The starting design is a 75-residue minibinder directed at a winged helix-turn-helix transcriptional regulator from Anaerolineae. The structures are models, and all effects on binding are computed estimates that no experiment has tested.

Target sequence: MTISCVEFCRALADDTRQRILQLLMDVDELSVSQIVAAFDVSQPTISHHLALLRQLDLVTSRKDGKQVYYALNRERVVACCGRLIARFDPSASRLPPEGDLLGEDTQRSHRQRRRAPDVRRNRPARERG

Starting binder sequence: PSAREIIRRKIREMLPDLSDEEVEEKVDKYESIALLILRFAFPGMSPEEIERELERLAEGFVEFFIEEFKEEEAQ

This is the structural model for those sequences.
Amino acid sequence: MTISCVEFCRALADDTRQRILQLLMDVDELSVSQIVAAFDVSQPTISHHLALLRQLDLVTSRKDGKQVYYALNRERVVACCGRLIARFDPSASRLPPEGDLLGEDTQRSHRQRRRAPDVRRNRPARERG
Amino acid sequence: PSAREIIRRKIREMLPDLSDEEVEEKVDKYESIALLILRFAFPGMSPEEIERELERLAEGFVEFFIEEFKEEEAQ
């Protein structure tokens, strides 16, 4: 259930999906009808974006009679964002580690082997005044 | 320099063939994605603190977005 940083960024690259996530950030949940009302696009378009976000586990849904309600999967979104930031900022070690999400599911690569070989020497800098 | 200026400079450095309009479109897109990521990651930070973090991390965001989205344009 862990998405890649690329998949996460591609999910955020669409303006409509960004706005959906922003709407859900400020509230506990919204129905599909409430989300559609905030946009000038069709309900099938909104439903498509919500399905994609749910498939990536960035939102959750629940059914209540005829209505479907969506909420931000806050822990998942925070973890994905933290992993991205940690790739660019080593001092961000204060961000929660990934272990908060899973137990040991990802520790199965039982070979850790082979370091890459050294690169060749490069040309020295020239010295001139 | 502002985060937008840092983002623009990095895009021009890594993608020197883009037109001015194409660069500005990427600046807008990349900035919006990065700000959203930072707001989610640091919910306790003020907007001003978020802007400073964006300035600090802008080059990393841009490099990552360009490198990972390069596959869509693979020749």

The binder sits on a mostly helical face of the target. Its second helix lays Ile33, Leu36, Ile37 and Phe40 against a largely nonpolar surface that includes target Leu12, Met25, Cys81 and Ile85. Its third helix presents Phe61, Phe64, Phe65 and Phe69 around target Cys9 and Phe88. Salt bridges reach target Arg10, Asp15 and Asp89.

Each trial is compared with the baseline, the best design so far. Swaps always refer to binder residues and come in pairs, so explanations are inferences.

## Trial 1: Ile33Leu and Leu38Lys

Ile33 rests against target Leu12 and Ala13, and Leu38 against target Ile85. With the swaps, predicted binding is weaker. The model cannot place the variant reliably, so its contacts are unknown. Reshaping one nonpolar contact and putting a charge into another could each be costly.

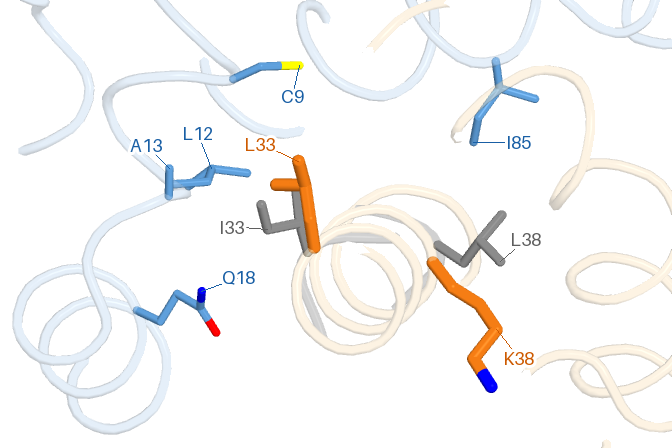
Ile33Leu and Leu38Lys are overlaid on the earlier pose near target Leu12, Ala13 and Ile85, with old side chains gray, new ones orange and target residues blue. Dashes in these pictures mark polar contacts in a single prediction; some don't hold up in repeat predictions, and the text doesn't count them.

## Trial 2: Leu38Gly and Phe40Tyr

Leu38 covers target Ile85, while Phe40 lies among target Met25, Leu72, Val77 and Cys81. The calculation disfavors the pair. Tyr40 gains a hydrogen bond to target Arg74, but Gly38 leaves the interface and binder Ser32 loses its bond to target Gln18. Other residues move onto Ile85, apparently without compensating, and glycine may also loosen the helix.

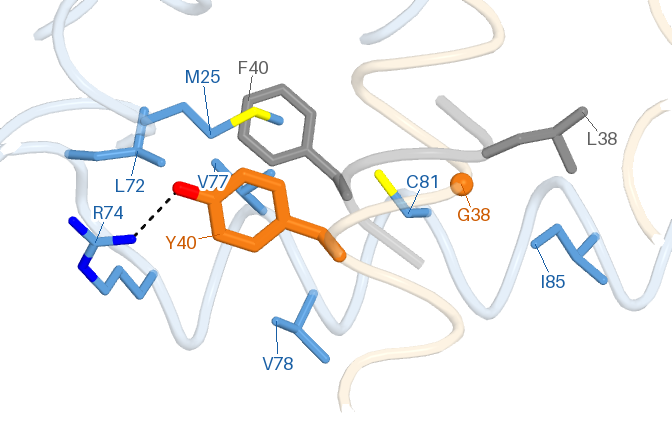
Phe40Tyr and Leu38Gly are shown with target Met25, Arg74, Val77 and Ile85.

## Trial 3: Ser32Gly and Phe69Leu

Ser32 hydrogen-bonds to target Gln18, and Phe69 lies against target Cys9 and Arg10. Predicted binding is essentially unchanged, and the baseline stands. Gly32 only grazes Gln18, while Leu69 keeps the ring's partners. Unless the effects cancel, neither the serine's bond nor the aromatic ring is essential.

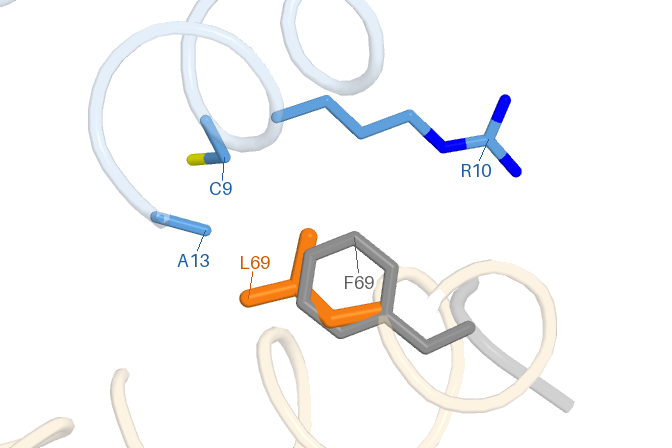
Phe69Leu is shown with target Cys9, Arg10 and Ala13.

## Trial 4: Phe42Tyr and Phe69Leu

Phe42, in the loop after the second helix, touches target Ile85, and Phe69 meets target Cys9 and Arg10. This variant is predicted to bind better, and both swaps enter the baseline. The new side chains keep the same partners, so contacts do not explain the gain. Tyrosine may suit a partly exposed loop, but its effect is not isolated.

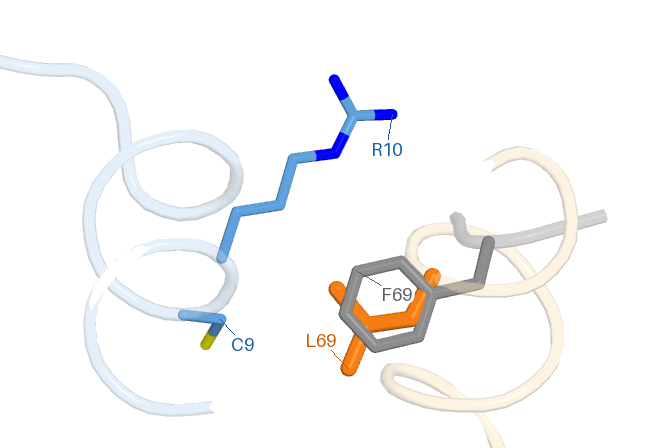
Phe69Leu is shown with target Cys9 and Arg10, the old binder laid onto the new pose.

## Trial 5: Phe61Gly and Glu72Val

Phe61 lies against target Phe88, and Glu72 forms a salt bridge with target Arg10. The variant comes out far behind in the prediction. Gly61 scarcely reaches Phe88, Val72 touches Arg10 without pairing with its charge, and binder Phe64 loses target Cys5 and Val6. Replacing a large side chain with glycine plausibly unsettles the third helix.

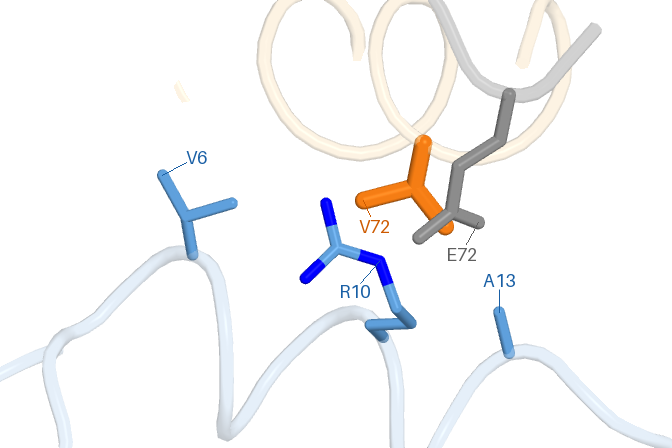
Glu72Val is shown with target Val6, Arg10 and Ala13.

## Trial 6: Ile37Leu and Glu68Gln

Ile37 fits among target Leu12, Cys81, Leu84 and Ile85, and Glu68 touches target Val6. The result is inferior by the score. Gln68 keeps its contact, but Leu37 trades Ile85 for target Phe8, and binder Leu38 and Tyr42 also lose Ile85. Isoleucine's branching may seat this helix better, although leucine is the same size.

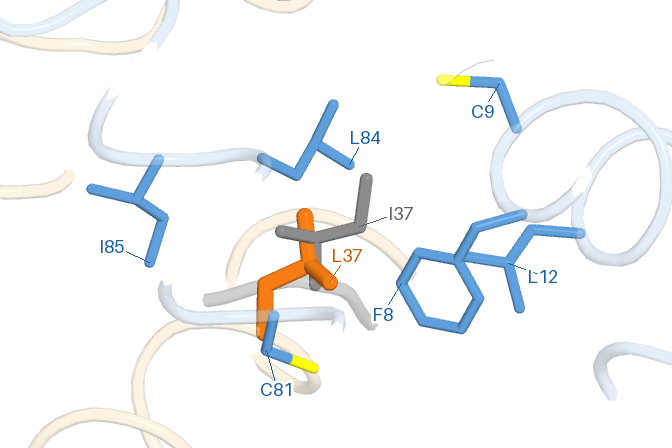
Ile37Leu is shown with target Phe8, Leu12, Cys81, Leu84 and Ile85.

## Trial 7: Ile37Thr and Leu57Ala

Ile37 occupies the nonpolar patch between target Leu12 and Ile85, and Leu57 rests on target Asp89. Predicted binding is much weaker. Thr37 keeps Cys81 and Ile85 but loses Leu12 and Leu84, while Ala57 merely brushes target Phe88. Both side chains shrink, probably leaving gaps, and threonine brings a hydroxyl into oily surroundings.

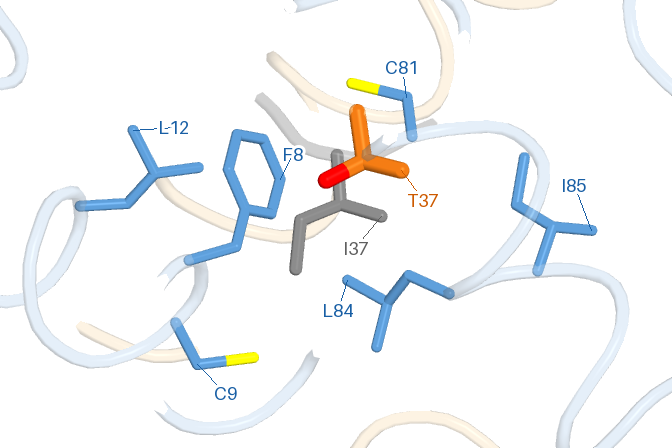
Ile37Thr is shown with target Leu12, Cys81, Leu84 and Ile85.

## Trial 8: Phe40Tyr and Glu68Ile

Phe40 is surrounded by target Leu21, Met25, Leu72, Val77 and Cys81, while Glu68 meets target Val6. The pair is predicted to bind worse. Tyr40 hydrogen-bonds to the Leu21 backbone, and Ile68 extends to target Cys9 and Arg10. However, binder Leu36 loses target Gln18 and binder Leu69 loses Arg10, so the new contacts may come at their neighbors' expense.

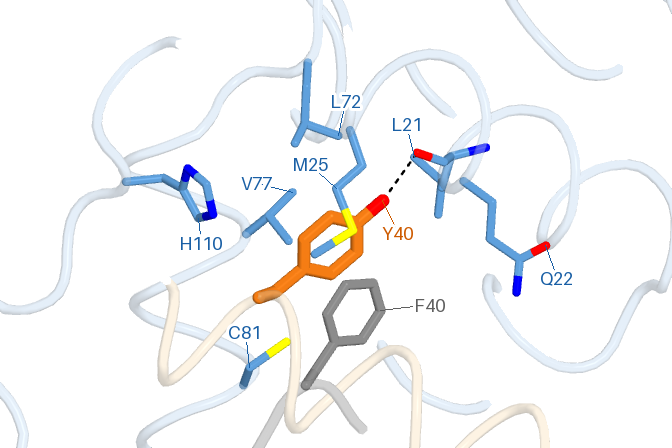
Phe40Tyr is shown with target Leu21, Met25, Leu72, Val77 and Cys81.

## Trial 9: Phe40Tyr and Leu57His

Phe40 fills the pocket by target Met25 and Val77, and Leu57 touches target Asp89. The calculation strongly disfavors this combination. Tyr40 again bonds to the target Leu21 backbone, and His57 stays on Asp89. The contacts explain little, though both swaps add polarity, and burying polar groups can cost more than a hydrogen bond repays.

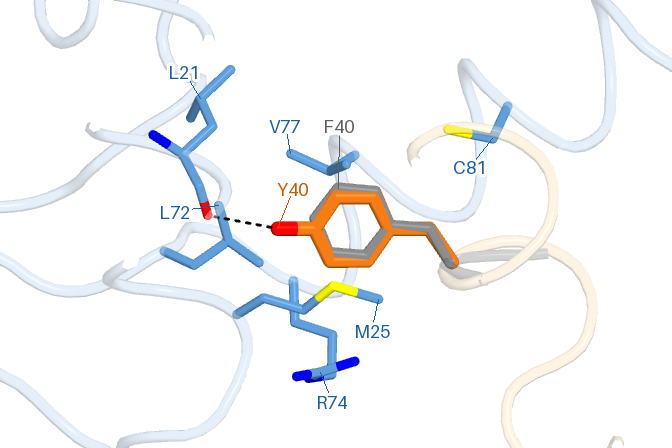
Phe40Tyr is shown with target Leu21, Met25 and Val77, the old binder laid onto the new pose.

## Trial 10: Tyr42Leu and Arg56Gln

Tyr42 leans on target Ile85, and Arg56 forms a salt bridge with target Asp89. The variant falls behind in the prediction. Neither new residue holds a lasting contact with the target. Losing the ring's reach, the charge pair or both is the likely cause.

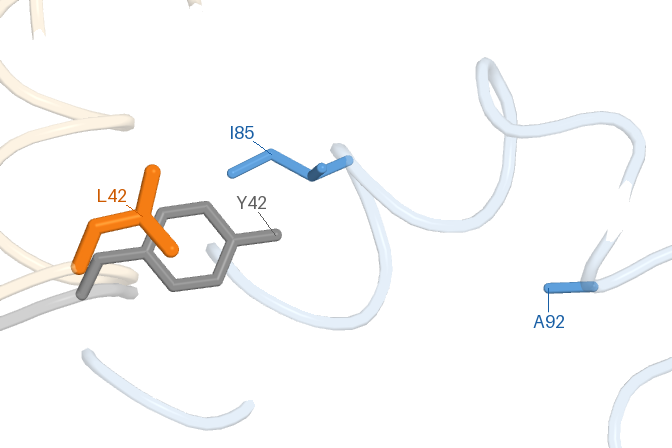
Tyr42Leu is shown with target Ile85 and Ala92.

## Trial 11: Glu68His and Lys70Asp

Glu68 touches target Val6, whereas Lys70 has no consistent target partner. Predicted binding is stronger, and both swaps join the baseline. His68 keeps Val6 and adds a hydrogen bond to target Arg10 involving the backbone, while Asp70 stays off the interface. The new bond may help, as may extra negative charge near Arg10. The gain comes despite binder Glu72 losing its salt bridge to that arginine.

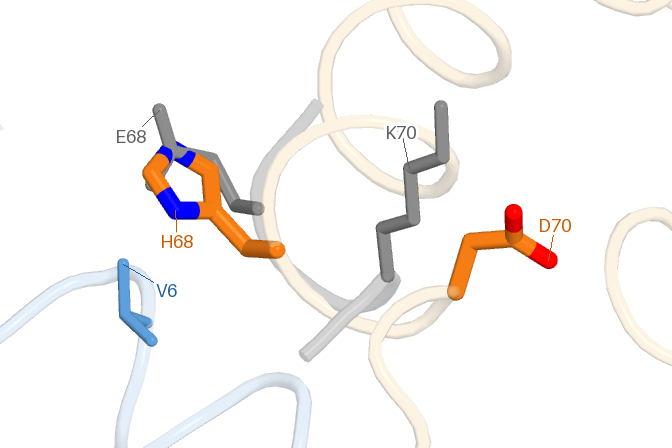
Glu68His and Lys70Asp are shown with target Val6.

## Trial 12: Phe40Tyr and Ala41Phe

Phe40 sits in the pocket by target Met25, and Ala41 lightly contacts target Cys81 and Ile85. The variant is predicted to bind far worse. Tyr40 bonds to the target Leu21 backbone, and Phe41 spreads over target Val78, Cys81, Gly82 and Ile85, while binder Tyr42 loses Ile85. The added ring may crowd a tight junction. Tyr40 has now lost with several different partners, which casts doubt on it too.

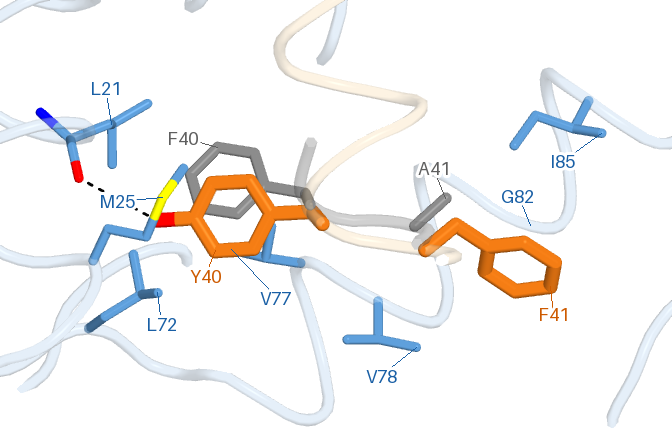
Phe40Tyr and Ala41Phe are shown with target Leu21, Met25, Val78, Gly82 and Ile85.

## Trial 13: Leu36Asp and Ala74Trp

Leu36 contacts target Leu12, Gln18 and Gln22, while Ala74 has no regular partner. The prediction is about level, so neither swap is kept. Asp36 hydrogen-bonds to both glutamines, and Trp74 stays clear of the target. The binder shifts, letting its Lys29 form a salt bridge with target Asp15. Polar contacts at this rim apparently offset the lost nonpolar ones.

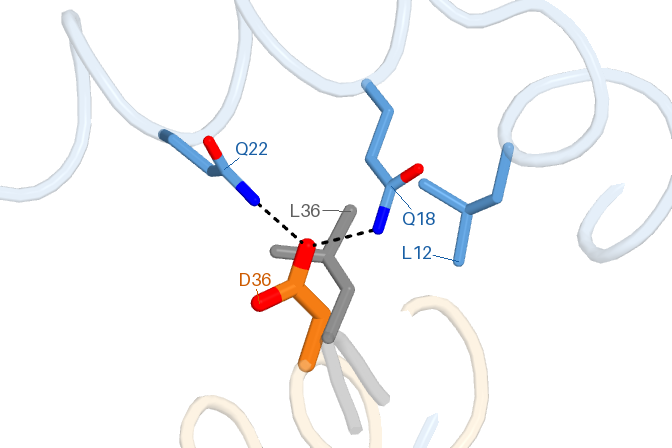
Leu36Asp is shown with target Leu12, Gln18 and Gln22.

## Trial 14: Phe40Lys and Phe61Met

Phe40 occupies the pocket lined by target Leu21, Met25 and Leu72, and Phe61 meets target Phe88. The pair is markedly inferior by the score. Met61 retains Phe88, but the pose changes, and Lys40 loses Leu21 and Leu72 while approaching target Arg74. A positive charge in a nonpolar pocket, beside another positive charge, is a likely liability.

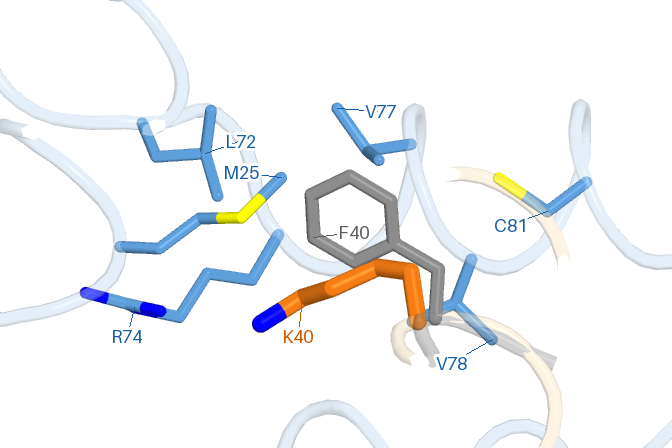
Phe40Lys is shown with target Met25, Arg74 and Val77, the old binder laid onto the new pose.

## Trial 15: Ala41Gly and Leu57Glu

Ala41 skims target Cys81 and Ile85, and Leu57 now lies against target Phe88 and Asp89. Here the calculation disfavors the swaps. Gly41 makes only faint contacts, while Glu57 loses Phe88 and puts its negative charge beside Asp89. Repulsion probably contributes, and glycine may weaken the helix.

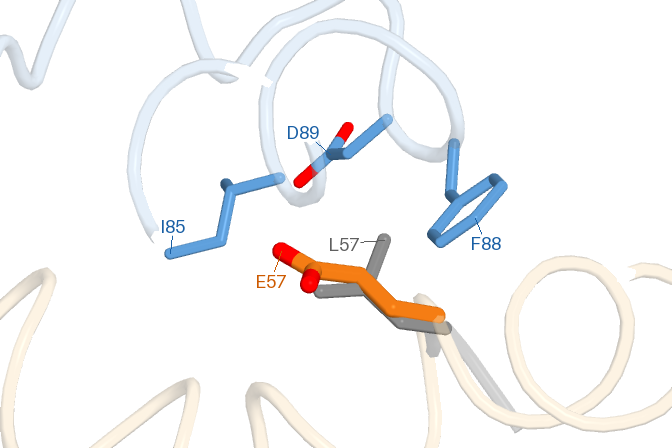
Leu57Glu is shown with target Ile85, Phe88 and Asp89.

## Trial 16: Phe40Arg and Leu57Gln

Phe40 contacts the pocket around target Val77 and Cys81, and Leu57 contacts target Phe88 and Asp89. Predicted binding is far weaker. The model finds no dependable placement, so no new contacts can be assigned. Arginine could suffer the same charge problem as lysine, while glutamine removes nonpolar surface near Phe88.

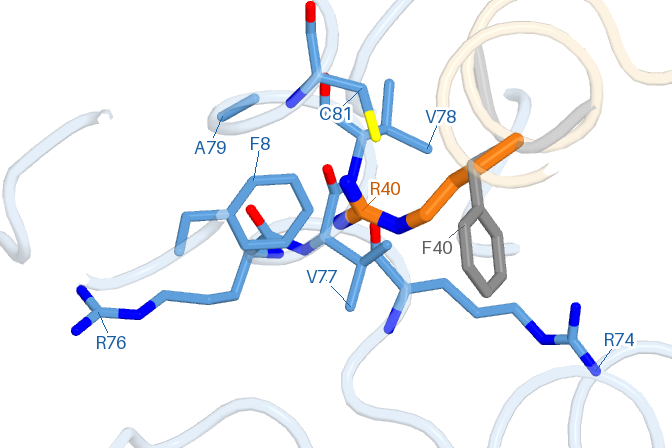
Phe40Arg is overlaid on the earlier pose with target Arg74, Val77, Val78 and Cys81.

## Trial 17: Glu25Arg and Phe40Met

Glu25 makes no sustained target contact, while Phe40 touches target Leu21, Met25, Leu72, Val77 and Cys81. The variant comes out ahead in the prediction and becomes the baseline. Met40 keeps Met25, Val77 and Cys81, and Arg25 remains off the interface. A flexible, uncharged side chain may fit the pocket with less strain, though an indirect benefit from Arg25 is also possible.

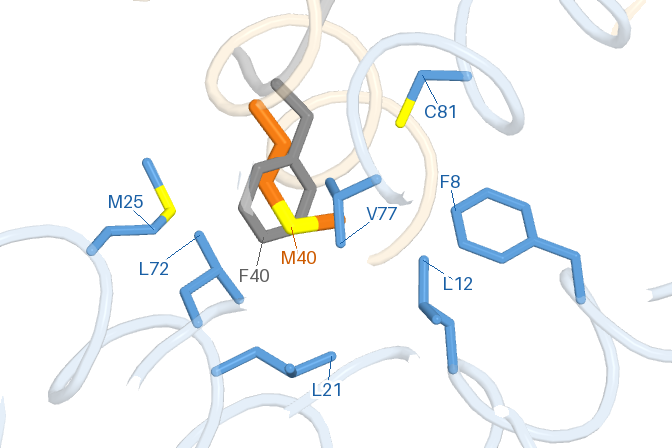
Phe40Met is shown with target Leu21, Met25, Leu72, Val77 and Cys81.

## Trial 18: Met40Leu and Phe65Lys

Met40 touches target Met25, Val77 and Cys81, and Phe65 covers target Cys9. This pair is predicted to bind much worse. Both new residues keep those partners, and binder His68 even gains a hydrogen bond to target Arg87, so contacts do not explain the loss. Lys65 may bury a charge, or branched Leu40 may fit less well.

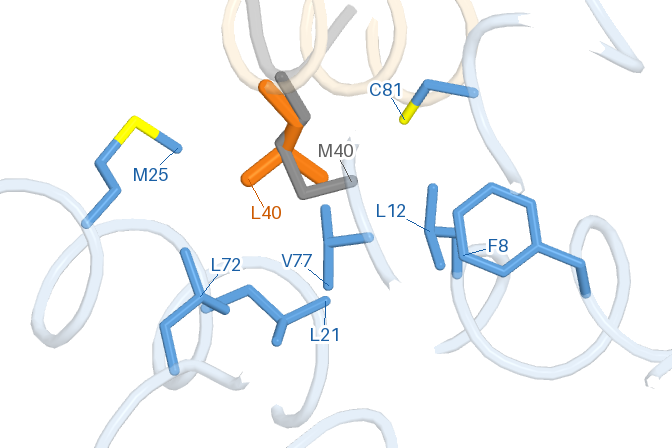
Met40Leu is shown with target Met25, Val77 and Cys81.

## Trial 19: Arg39Tyr and Phe61Gln

Arg39 grazes target Gln22, Met25 and Asp26, and Phe61 rests on target Phe88. The variant is about equal by the score and is not adopted. In a shifted pose, Tyr39 lies against Gln22 and Met25 and hydrogen-bonds to Asp26. Gln61 keeps Phe88, which binder Phe65 now also reaches. These gains may balance the loss of the ring at position 61.

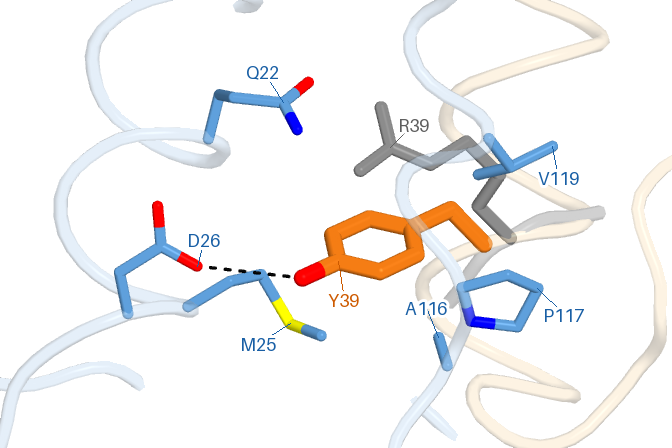
Arg39Tyr is shown with target Gln22, Met25 and Asp26, the old binder laid onto the new pose.

## The best design

The best design comes from trial 17 and carries Glu25Arg, Phe40Met, Phe42Tyr, Glu68His, Phe69Leu and Lys70Asp. It is predicted to bind far better than the start, and its interface is modeled with confidence.

Final binder sequence: PSAREIIRRKIREMLPDLSDEEVERKVDKYESIALLILRMAYPGMSPEEIERELERLAEGFVEFFIEHLDEEEAQ

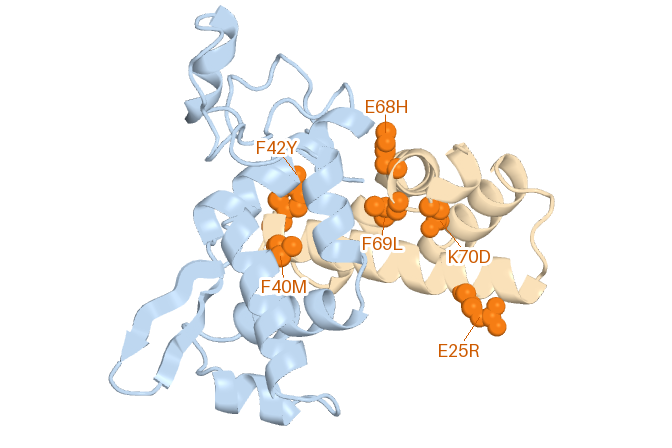
The final complex is shown with the target pale blue, the binder pale orange and side chains that differ from the start as orange spheres.

## What the target wants

The predictions favor a closely fitted nonpolar center. Binder Ile33, Ile37 and Leu38 cover the surface from target Leu12 to Ile85, and Met40 suits the pocket at target Met25, Val77 and Cys81. Small Ala41 leaves room for aromatic Tyr42 to reach Ile85. On the third helix, Leu57, Phe61, Phe64, Phe65 and Leu69 supply nonpolar cover from target Phe88 to Cys9. Phe64 has especially broad contacts but is never varied.

At the edges, the favored design pairs binder Arg56 with target Asp89, and offers target Arg10 a hydrogen bond from His68 and a salt bridge from Glu71. Binder positions 32, 36 and 39 appear more tolerant, and 61 accepts glutamine alongside Tyr39.

With the caution that no swap is tested alone, the predictions argue against tyrosine or positive charge at 40, reshaping or shrinking 37, bulk at 41, small or polar residues at 57, lysine at 38 or 65, and glycine at 38, 41 or 61. Additional contacts alone do not ensure stronger predicted binding, particularly when neighboring ones are lost.